User: The target is the YfcL protein from Gammaproteobacteria.

Target sequence: MTTFAERADQLSDQLRELEHQAEDGDQLFFCAYLLGLLGLHSAVEGEGADAFDAHFLGALNETMADENMTESDQAAILALWQQVV

Starting antibody Fv, with heavy (HC) and light (LC) chains each numbered sequentially: VH: EVQLVESGGGLVQPGGSLRLSCAASGFTVSKHSMNWVRQAPGKGLEWVGKILSELLGGTTHYAESVKGRFTISRDDSKNSLYLQMNSLKTEDTAVYYCARDIQTLEDDDNPGIGLDPWGQGTTVTVSS VL: DIVMTQTPLSLSVTPGQPASISCKSSQSMSPFFQRRSRNWVLQKPGQSPQRLIYELSNRFSGVPDRFSGSGSGTDFTLKISRVEAEDVGVYYCMQTGTPKTFGQGTKLEIK

Predicted starting complex, target first:
Amino acid sequence: MTTFAERADQLSDQLRELEHQAEDGDQLFFCAYLLGLLGLHSAVEGEGADAFDAHFLGALNETMADENMTESDQAAILALWQQVV
Amino acid sequence: EVQLVESGGGLVQPGGSLRLSCAASGFTVSKHSMNWVRQAPGKGLEWVGKILSELLGGTTHYAESVKGRFTISRDDSKNSLYLQMNSLKTEDTAVYYCARDIQTLEDDDNPGIGLDPWGQGTTVTVSS
Amino acid sequence: DIVMTQTPLSLSVTPGQPASISCKSSQSMSPFFQRRSRNWVLQKPGQSPQRLIYELSNRFSGVPDRFSGSGSGTDFTLKISRVEAEDVGVYYCMQTGTPKTFGQGTKLEIK
Repeated sequence: MTTFAERADQLSDQLRELEHQAEDGDQLFFCAYLLGLLGLHSAVEGEGADAFDAHFLGALNETMADENMTESDQAAILALWQQVV
Repeated sequence: EVQLVESGGGLVQPGGSLRLSCAASGFTVSKHSMNWVRQAPGKGLEWVGKILSELLGGTTHYAESVKGRFTISRDDSKNSLYLQMNSLKTEDTAVYYCARDIQTLEDDDNPGIGLDPWGQGTTVTVSS
Repeated sequence: DIVMTQTPLSLSVTPGQPASISCKSSQSMSPFFQRRSRNWVLQKPGQSPQRLIYELSNRFSGVPDRFSGSGSGTDFTLKISRVEAEDVGVYYCMQTGTPKTFGQGTKLEIK
């Protein structure tokens, strides 16, 4: 069963590829945003890719609410998340 | 072409209930975050709440002043937004607008962000 | 909740003269997200609100170039370089996070 750390690494690798291929500054920023948050939450102990994804999505939504970002920015970040899960 | 039309306003006593409707045409309601905004007589604009697009999980969010009393819902088959208002207070007297928050992921021919369109509004009066 | 404070609340302007409306938010946010949440809305007499400025400084299609938005930190400003009769109405600053919040409005009149 995949550990949370291993799942975070898998997702980070995919996001680094998207970041490397990004053609505009917004996508570059949003990839970096997700990468930073994945790094922060990779230290949480646990197993199961689905369990990690649910945990991280909850944390992502809370963090986005604290940033008070627009719906369009939230949608862009979540679209990137959906591309890698 | 893109249009929102509110209905269902009226006179209601304190403690009563009322359901507002917002019919959309020219776009798909579930692809956008949809908002209710109100304006008390002679006062400014006050955000009431929203329902997020399907992409954002379709969750609802409310201003503290209406939380627990108002419920926003969406009926995709009718392309419509609703506001169920319960336990109404005199302070809820206002013109109620629905407004679309354009989601940039579907902006190939629709640049510009923010609340657009707004409906014409429907009047709710809460009075003894 | 982020409180938006507008000044002035009422403005009377001779046609052809400039006008400036300030808005101050009660909290700062990340500069990237903050800029993108800042909007201006116009409500002309007897009408529904309409879009004017998004992402701090961008005009919606059809908005004349005499309107401009700018800002830094918690302060942002709407300027009209030369006021025309059609500009009368109430101007609201707004932040589009959650909850969305509006300034109190600035009533612009022609004198």

Advisor: All structures and binding outcomes here are predicted from models of the complex, not measured.

User: What does HC L56V do?

Advisor: HC L56, in CDR-H2, lies against target E71, Q74, A75 and L78. With valine, predicted binding is reduced. No reliable pose emerges; the shorter branch may not reach this helical surface.

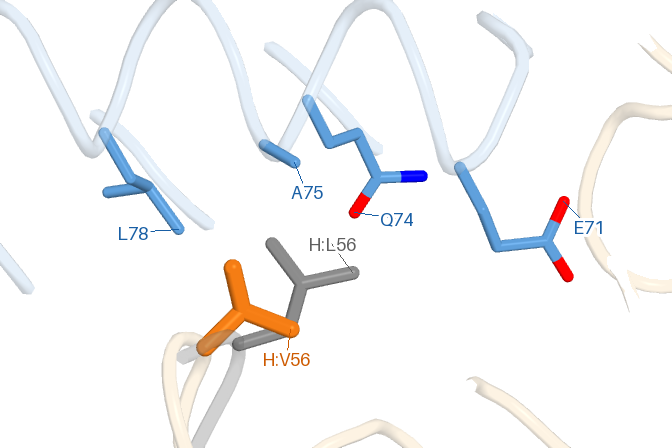
HC L56V on the earlier pose, with the old side chain gray, the new one orange, and target E71, Q74, A75 and L78 blue. Throughout, dashed lines are the polar contacts of just the one model drawn; a bond that most other predictions lack is treated as absent in the text.

User: And LC T98K?

Advisor: This CDR-L3 threonine makes a backbone hydrogen bond with target N68. The variant scores below the incumbent. Lysine only grazes N68, so the lost bond is a likely cause.

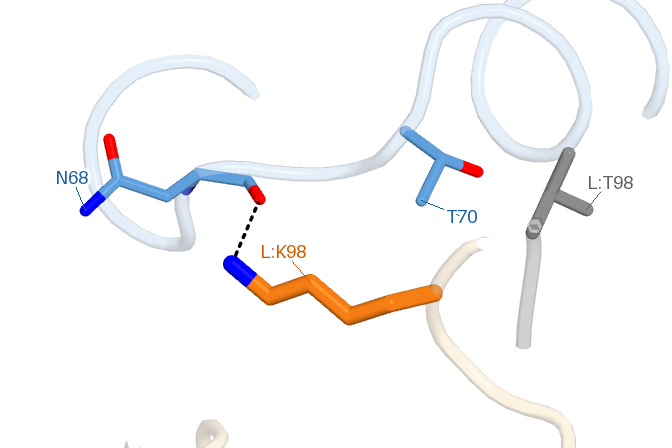
LC T98K in the new pose, with target N68 and T70.

User: What about HC S33K?

Advisor: HC S33, in CDR-H1, sits against target E71. The modelled interaction gets much weaker, with no dependable pose. Lysine complements glutamate in charge but probably lacks room here.

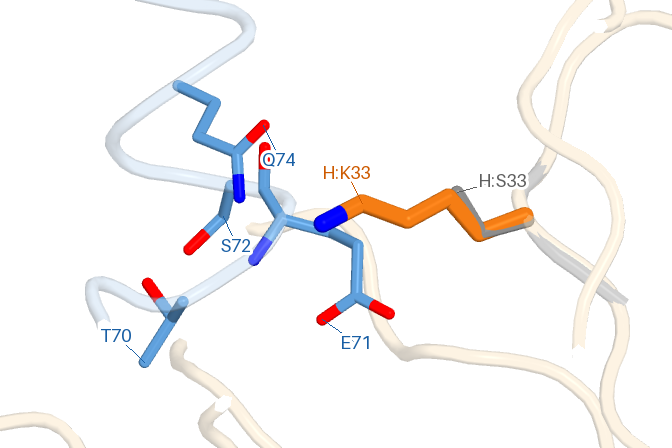
HC S33K on the earlier pose, with target T70, E71, S72 and Q74.

User: How does HC L56W fare?

Advisor: Replacing the leucine that meets target E71, Q74, A75 and L78 is inferior by the score. The pose shifts, putting tryptophan against target L18, A22, Q27, C31 and L80. HC K50 gains a salt bridge to target D24, but LC F32 and LC F33 lose target F30 and D73, respectively. The ring may be too bulky for the original site.

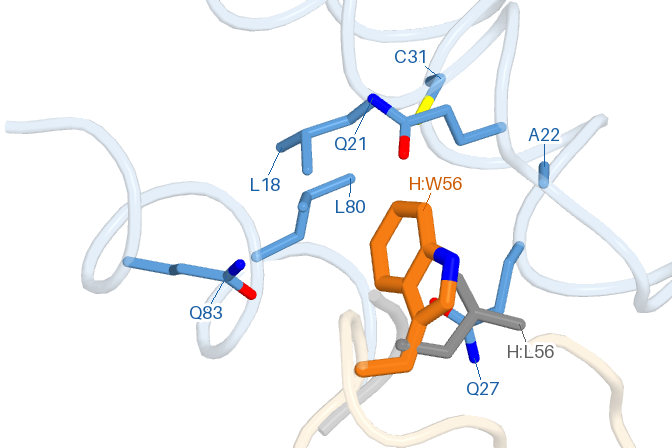
HC L56W in the new pose, with target L18, A22, Q27, C31 and L80.

User: What happens with HC L52K?

Advisor: This CDR-H2 leucine just brushes target E71. Predicted binding is sharply reduced, and the placement becomes uncertain. A positive charge beside HC K50 might be unfavorable, though the contacts do not establish why.

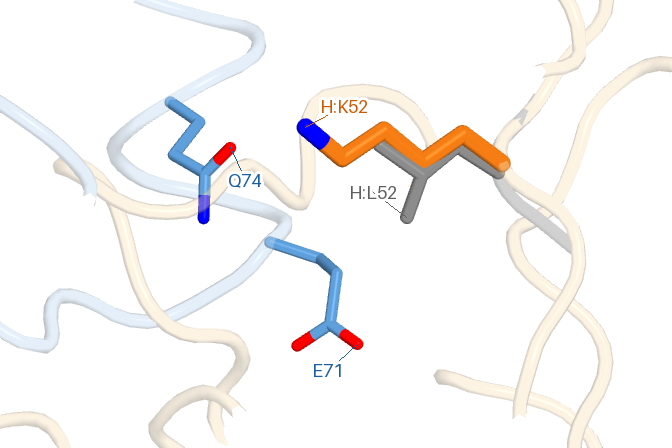
HC L52K on the earlier pose, with target E71 and Q74.

User: And HC S33R?

Advisor: Again the serine against target E71 is replaced, and the variant scores far below the incumbent. Like lysine, arginine yields no trustworthy pose, suggesting that long, positive side chains do not fit.

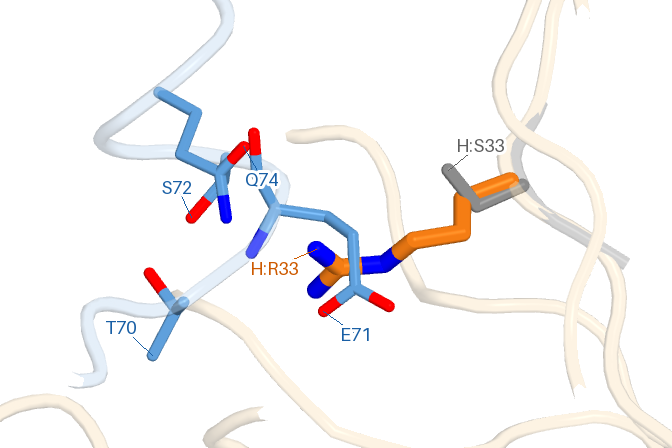
HC S33R on the earlier pose, with target T70, E71, S72 and Q74.

User: What does LC F33H do?

Advisor: LC F33, in CDR-L1, nestles among target F29, Y33, E67, M69 and D73. The modelled interaction gets far weaker, and no pose is convincing. Smaller and more polar, histidine probably suits this partly hydrophobic patch poorly.

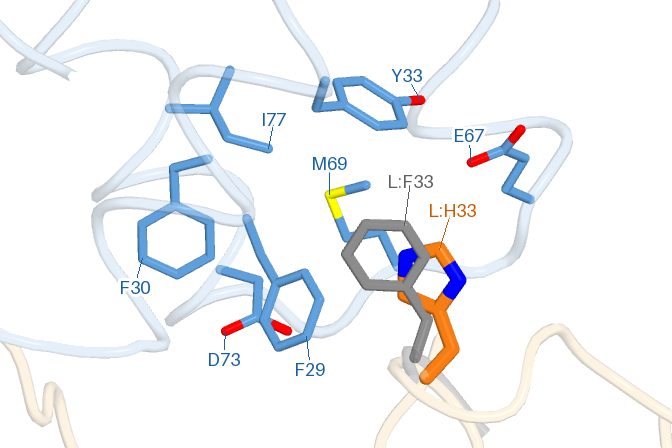
LC F33H with target F29, Y33, E67, M69 and D73.

User: How about LC R36D?

Advisor: This CDR-L1 arginine forms salt bridges with target D26 and D73. Predicted binding is reduced. Aspartate finds no stable contact, plausibly through charge repulsion. The pose shifts: LC R35 reaches target F29, while LC F32 loses target F29 and F30, and LC F33 loses target D73.

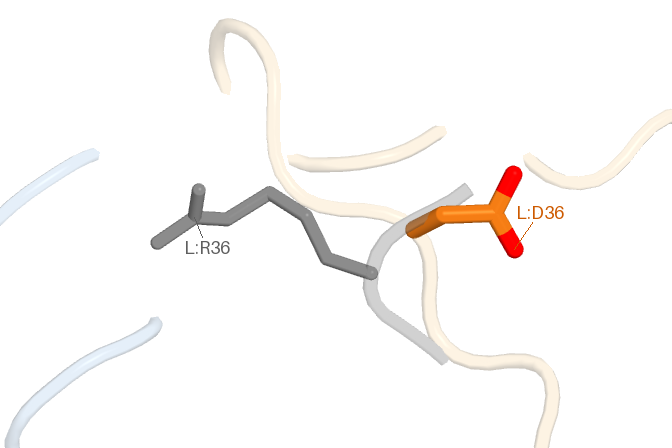
LC R36D in the new pose, with no target residue near enough to draw.

User: And LC T96A?

Advisor: This CDR-L3 threonine lightly contacts target M69, T70 and E71. The variant scores above the incumbent and takes its place. Alanine still skims T70 and E71. Its smaller size may accommodate the target loop, but the contacts explain little.

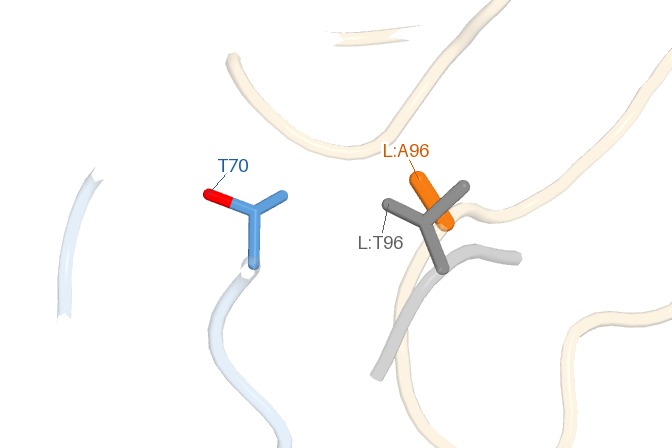
LC T96A with target T70.

User: What about HC I113P?

Advisor: HC I113, in CDR-H3, rests on target S72. Predicted binding is improved, so the change joins LC T96A in the incumbent. Proline hardly meets S72, and LC E55 now approaches the like-charged target D73. Neither explains the gain; proline may instead steady the loop.

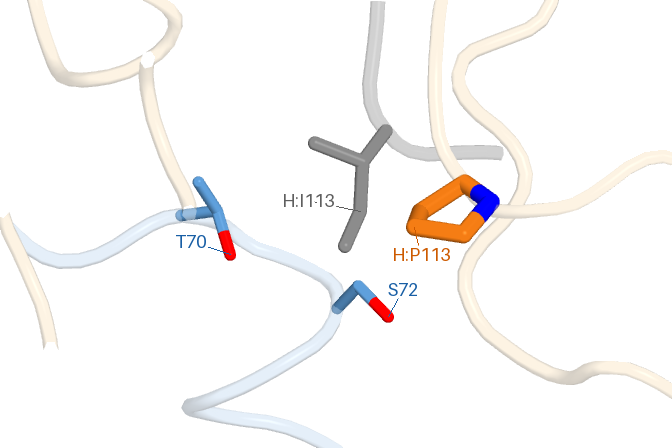
HC I113P with target T70 and S72.

User: How does LC Q95L compare?

Advisor: In the incumbent, this CDR-L3 glutamine only grazes target N68. The variant is inferior by the score. Leucine grazes N68 too, and HC S33 gains a hydrogen bond to target E71, but LC K100 loses its salt bridge there. That loss may outweigh the gains amid rearranged HC packing.

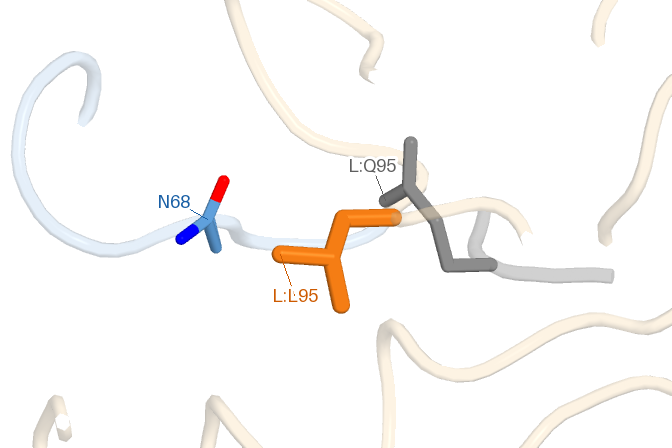
LC Q95L with target N68.

User: And HC L56M?

Advisor: The leucine now contacts target E71, Q74 and A75. Methionine scores far below it. In a different pose, the new side chain meets target Q27, F30 and A76, suggesting that hydrophobicity cannot substitute for leucine's shape.

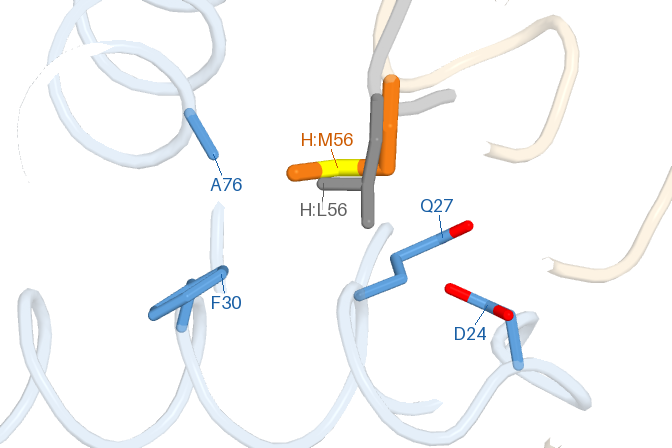
HC L56M in the new pose, with target Q27, F30 and A76.

User: What does LC R36Y do?

Advisor: It removes the arginine pairing with target D26 and D73. Predicted binding is greatly reduced. The antibody sits differently, with tyrosine against target L28, F29 and A32. As with aspartate, losing the positive charge probably releases an anchor.

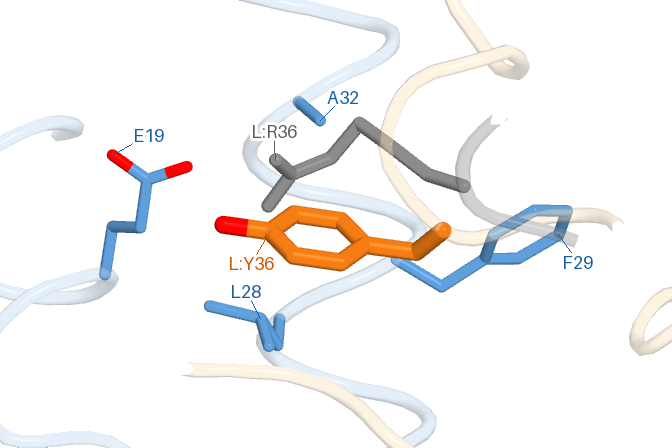
LC R36Y in the new pose, with target L28, F29 and A32.

User: What about HC L56H?

Advisor: Histidine replaces the leucine lying on target E71, Q74 and A75. The modelled interaction gets much weaker. The pose shifts, histidine keeps only A75, and HC L52 loses its packing against target E71. A polar ring seems a poor match for this surface.

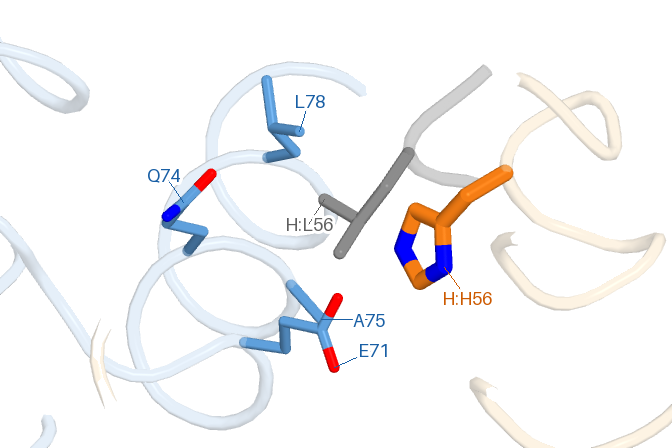
HC L56H with target E71, Q74, A75 and L78.

User: And LC S30N?

Advisor: This CDR-L1 serine makes marginal contact with target E67. The variant is superior by the score and becomes the incumbent. Asparagine brushes both target F29 and E67, while HC L105 settles against target A75. These small additions may account for the gain.

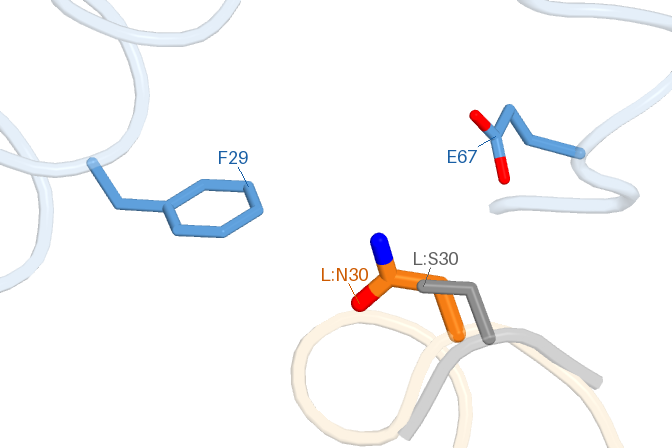
LC S30N with target F29 and E67.

User: How does HC D101N fare?

Advisor: This CDR-H3 aspartate lies near target E71, which is also negative. Predicted binding is essentially unchanged, so the incumbent stays. Asparagine hydrogen-bonds to E71, but HC L105 loses target A75, possibly offsetting the benefit.

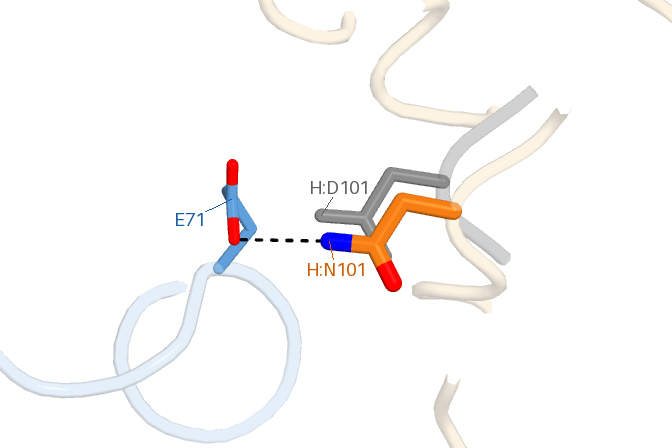
HC D101N with target E71.

User: And HC D101S?

Advisor: This also removes the negative charge beside target E71. It scores about level with the incumbent and is not kept. Serine scarcely reaches E71. Together, the two replacements suggest that this repulsion costs little.

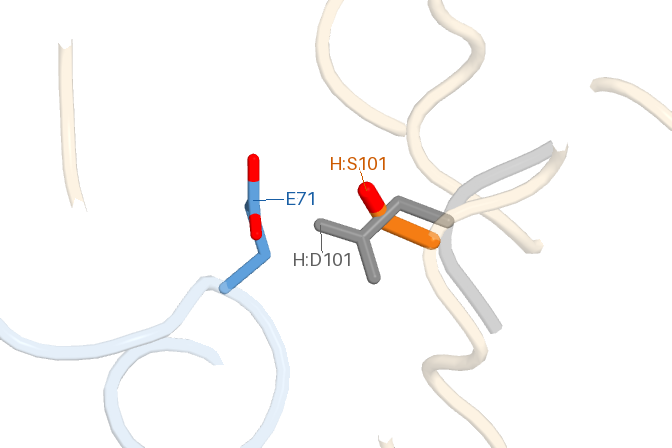
HC D101S with target E71.

User: What does LC R36Y do with LC S30N present?

Advisor: The incumbent's arginine still bridges target D26 and D73. The variant again scores far below the incumbent. Tyrosine lies against target F29 and A32 in a different pose, supporting the idea that the salt bridges orient the antibody.

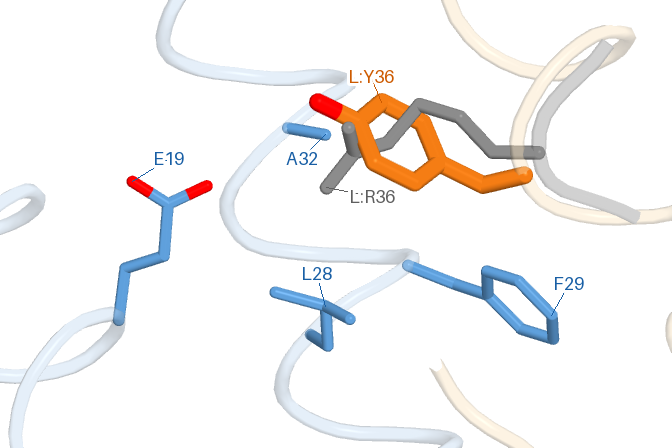
LC R36Y in the new pose, with target E19, L28, F29 and A32.

User: Which design is best overall?

Advisor: The one carrying LC T96A, HC I113P and LC S30N scores far above the start and has a confidently predicted interface.

Its sequence: VH: EVQLVESGGGLVQPGGSLRLSCAASGFTVSKHSMNWVRQAPGKGLEWVGKILSELLGGTTHYAESVKGRFTISRDDSKNSLYLQMNSLKTEDTAVYYCARDIQTLEDDDNPGPGLDPWGQGTTVTVSS VL: DIVMTQTPLSLSVTPGQPASISCKSSQSMNPFFQRRSRNWVLQKPGQSPQRLIYELSNRFSGVPDRFSGSGSGTDFTLKISRVEAEDVGVYYCMQAGTPKTFGQGTKLEIK

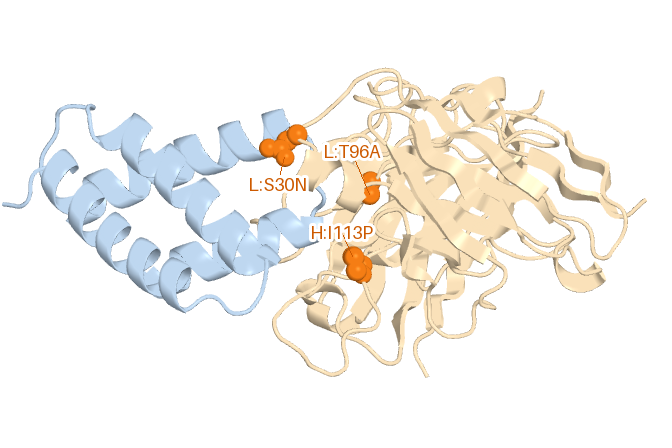
The whole final complex, with the target pale blue, the binder pale orange, and side chains that differ from the start as orange spheres.

User: What does this target want from a binder?

Advisor: The predictions favor well-placed positive charges: LC R36 against target D26 and D73, and HC K50 and LC K100 against target E71. They favor phenylalanines at LC 32 and 33 over the patch formed by target F29, F30, Y33, M69 and I77. At HC 56, against target E71, Q74 and A75, leucine scores above valine, tryptophan, methionine and histidine. Hydrogen bonds complete the modelled interface, from LC Q95 and LC T98 to target N68, and from HC T104 to target S72.

Where contact is light, the predictions prefer alanine at LC 96, proline at HC 113 and asparagine at LC 30, while neutralizing HC D101 makes little difference. They disfavor losing the charge at LC 36, histidine at LC 33 and leucine at LC 95. Although the site is acidic, they also disfavor lysine or arginine at HC 33 and lysine at HC 52 or LC 98, so positive charge appears to help only where it fits.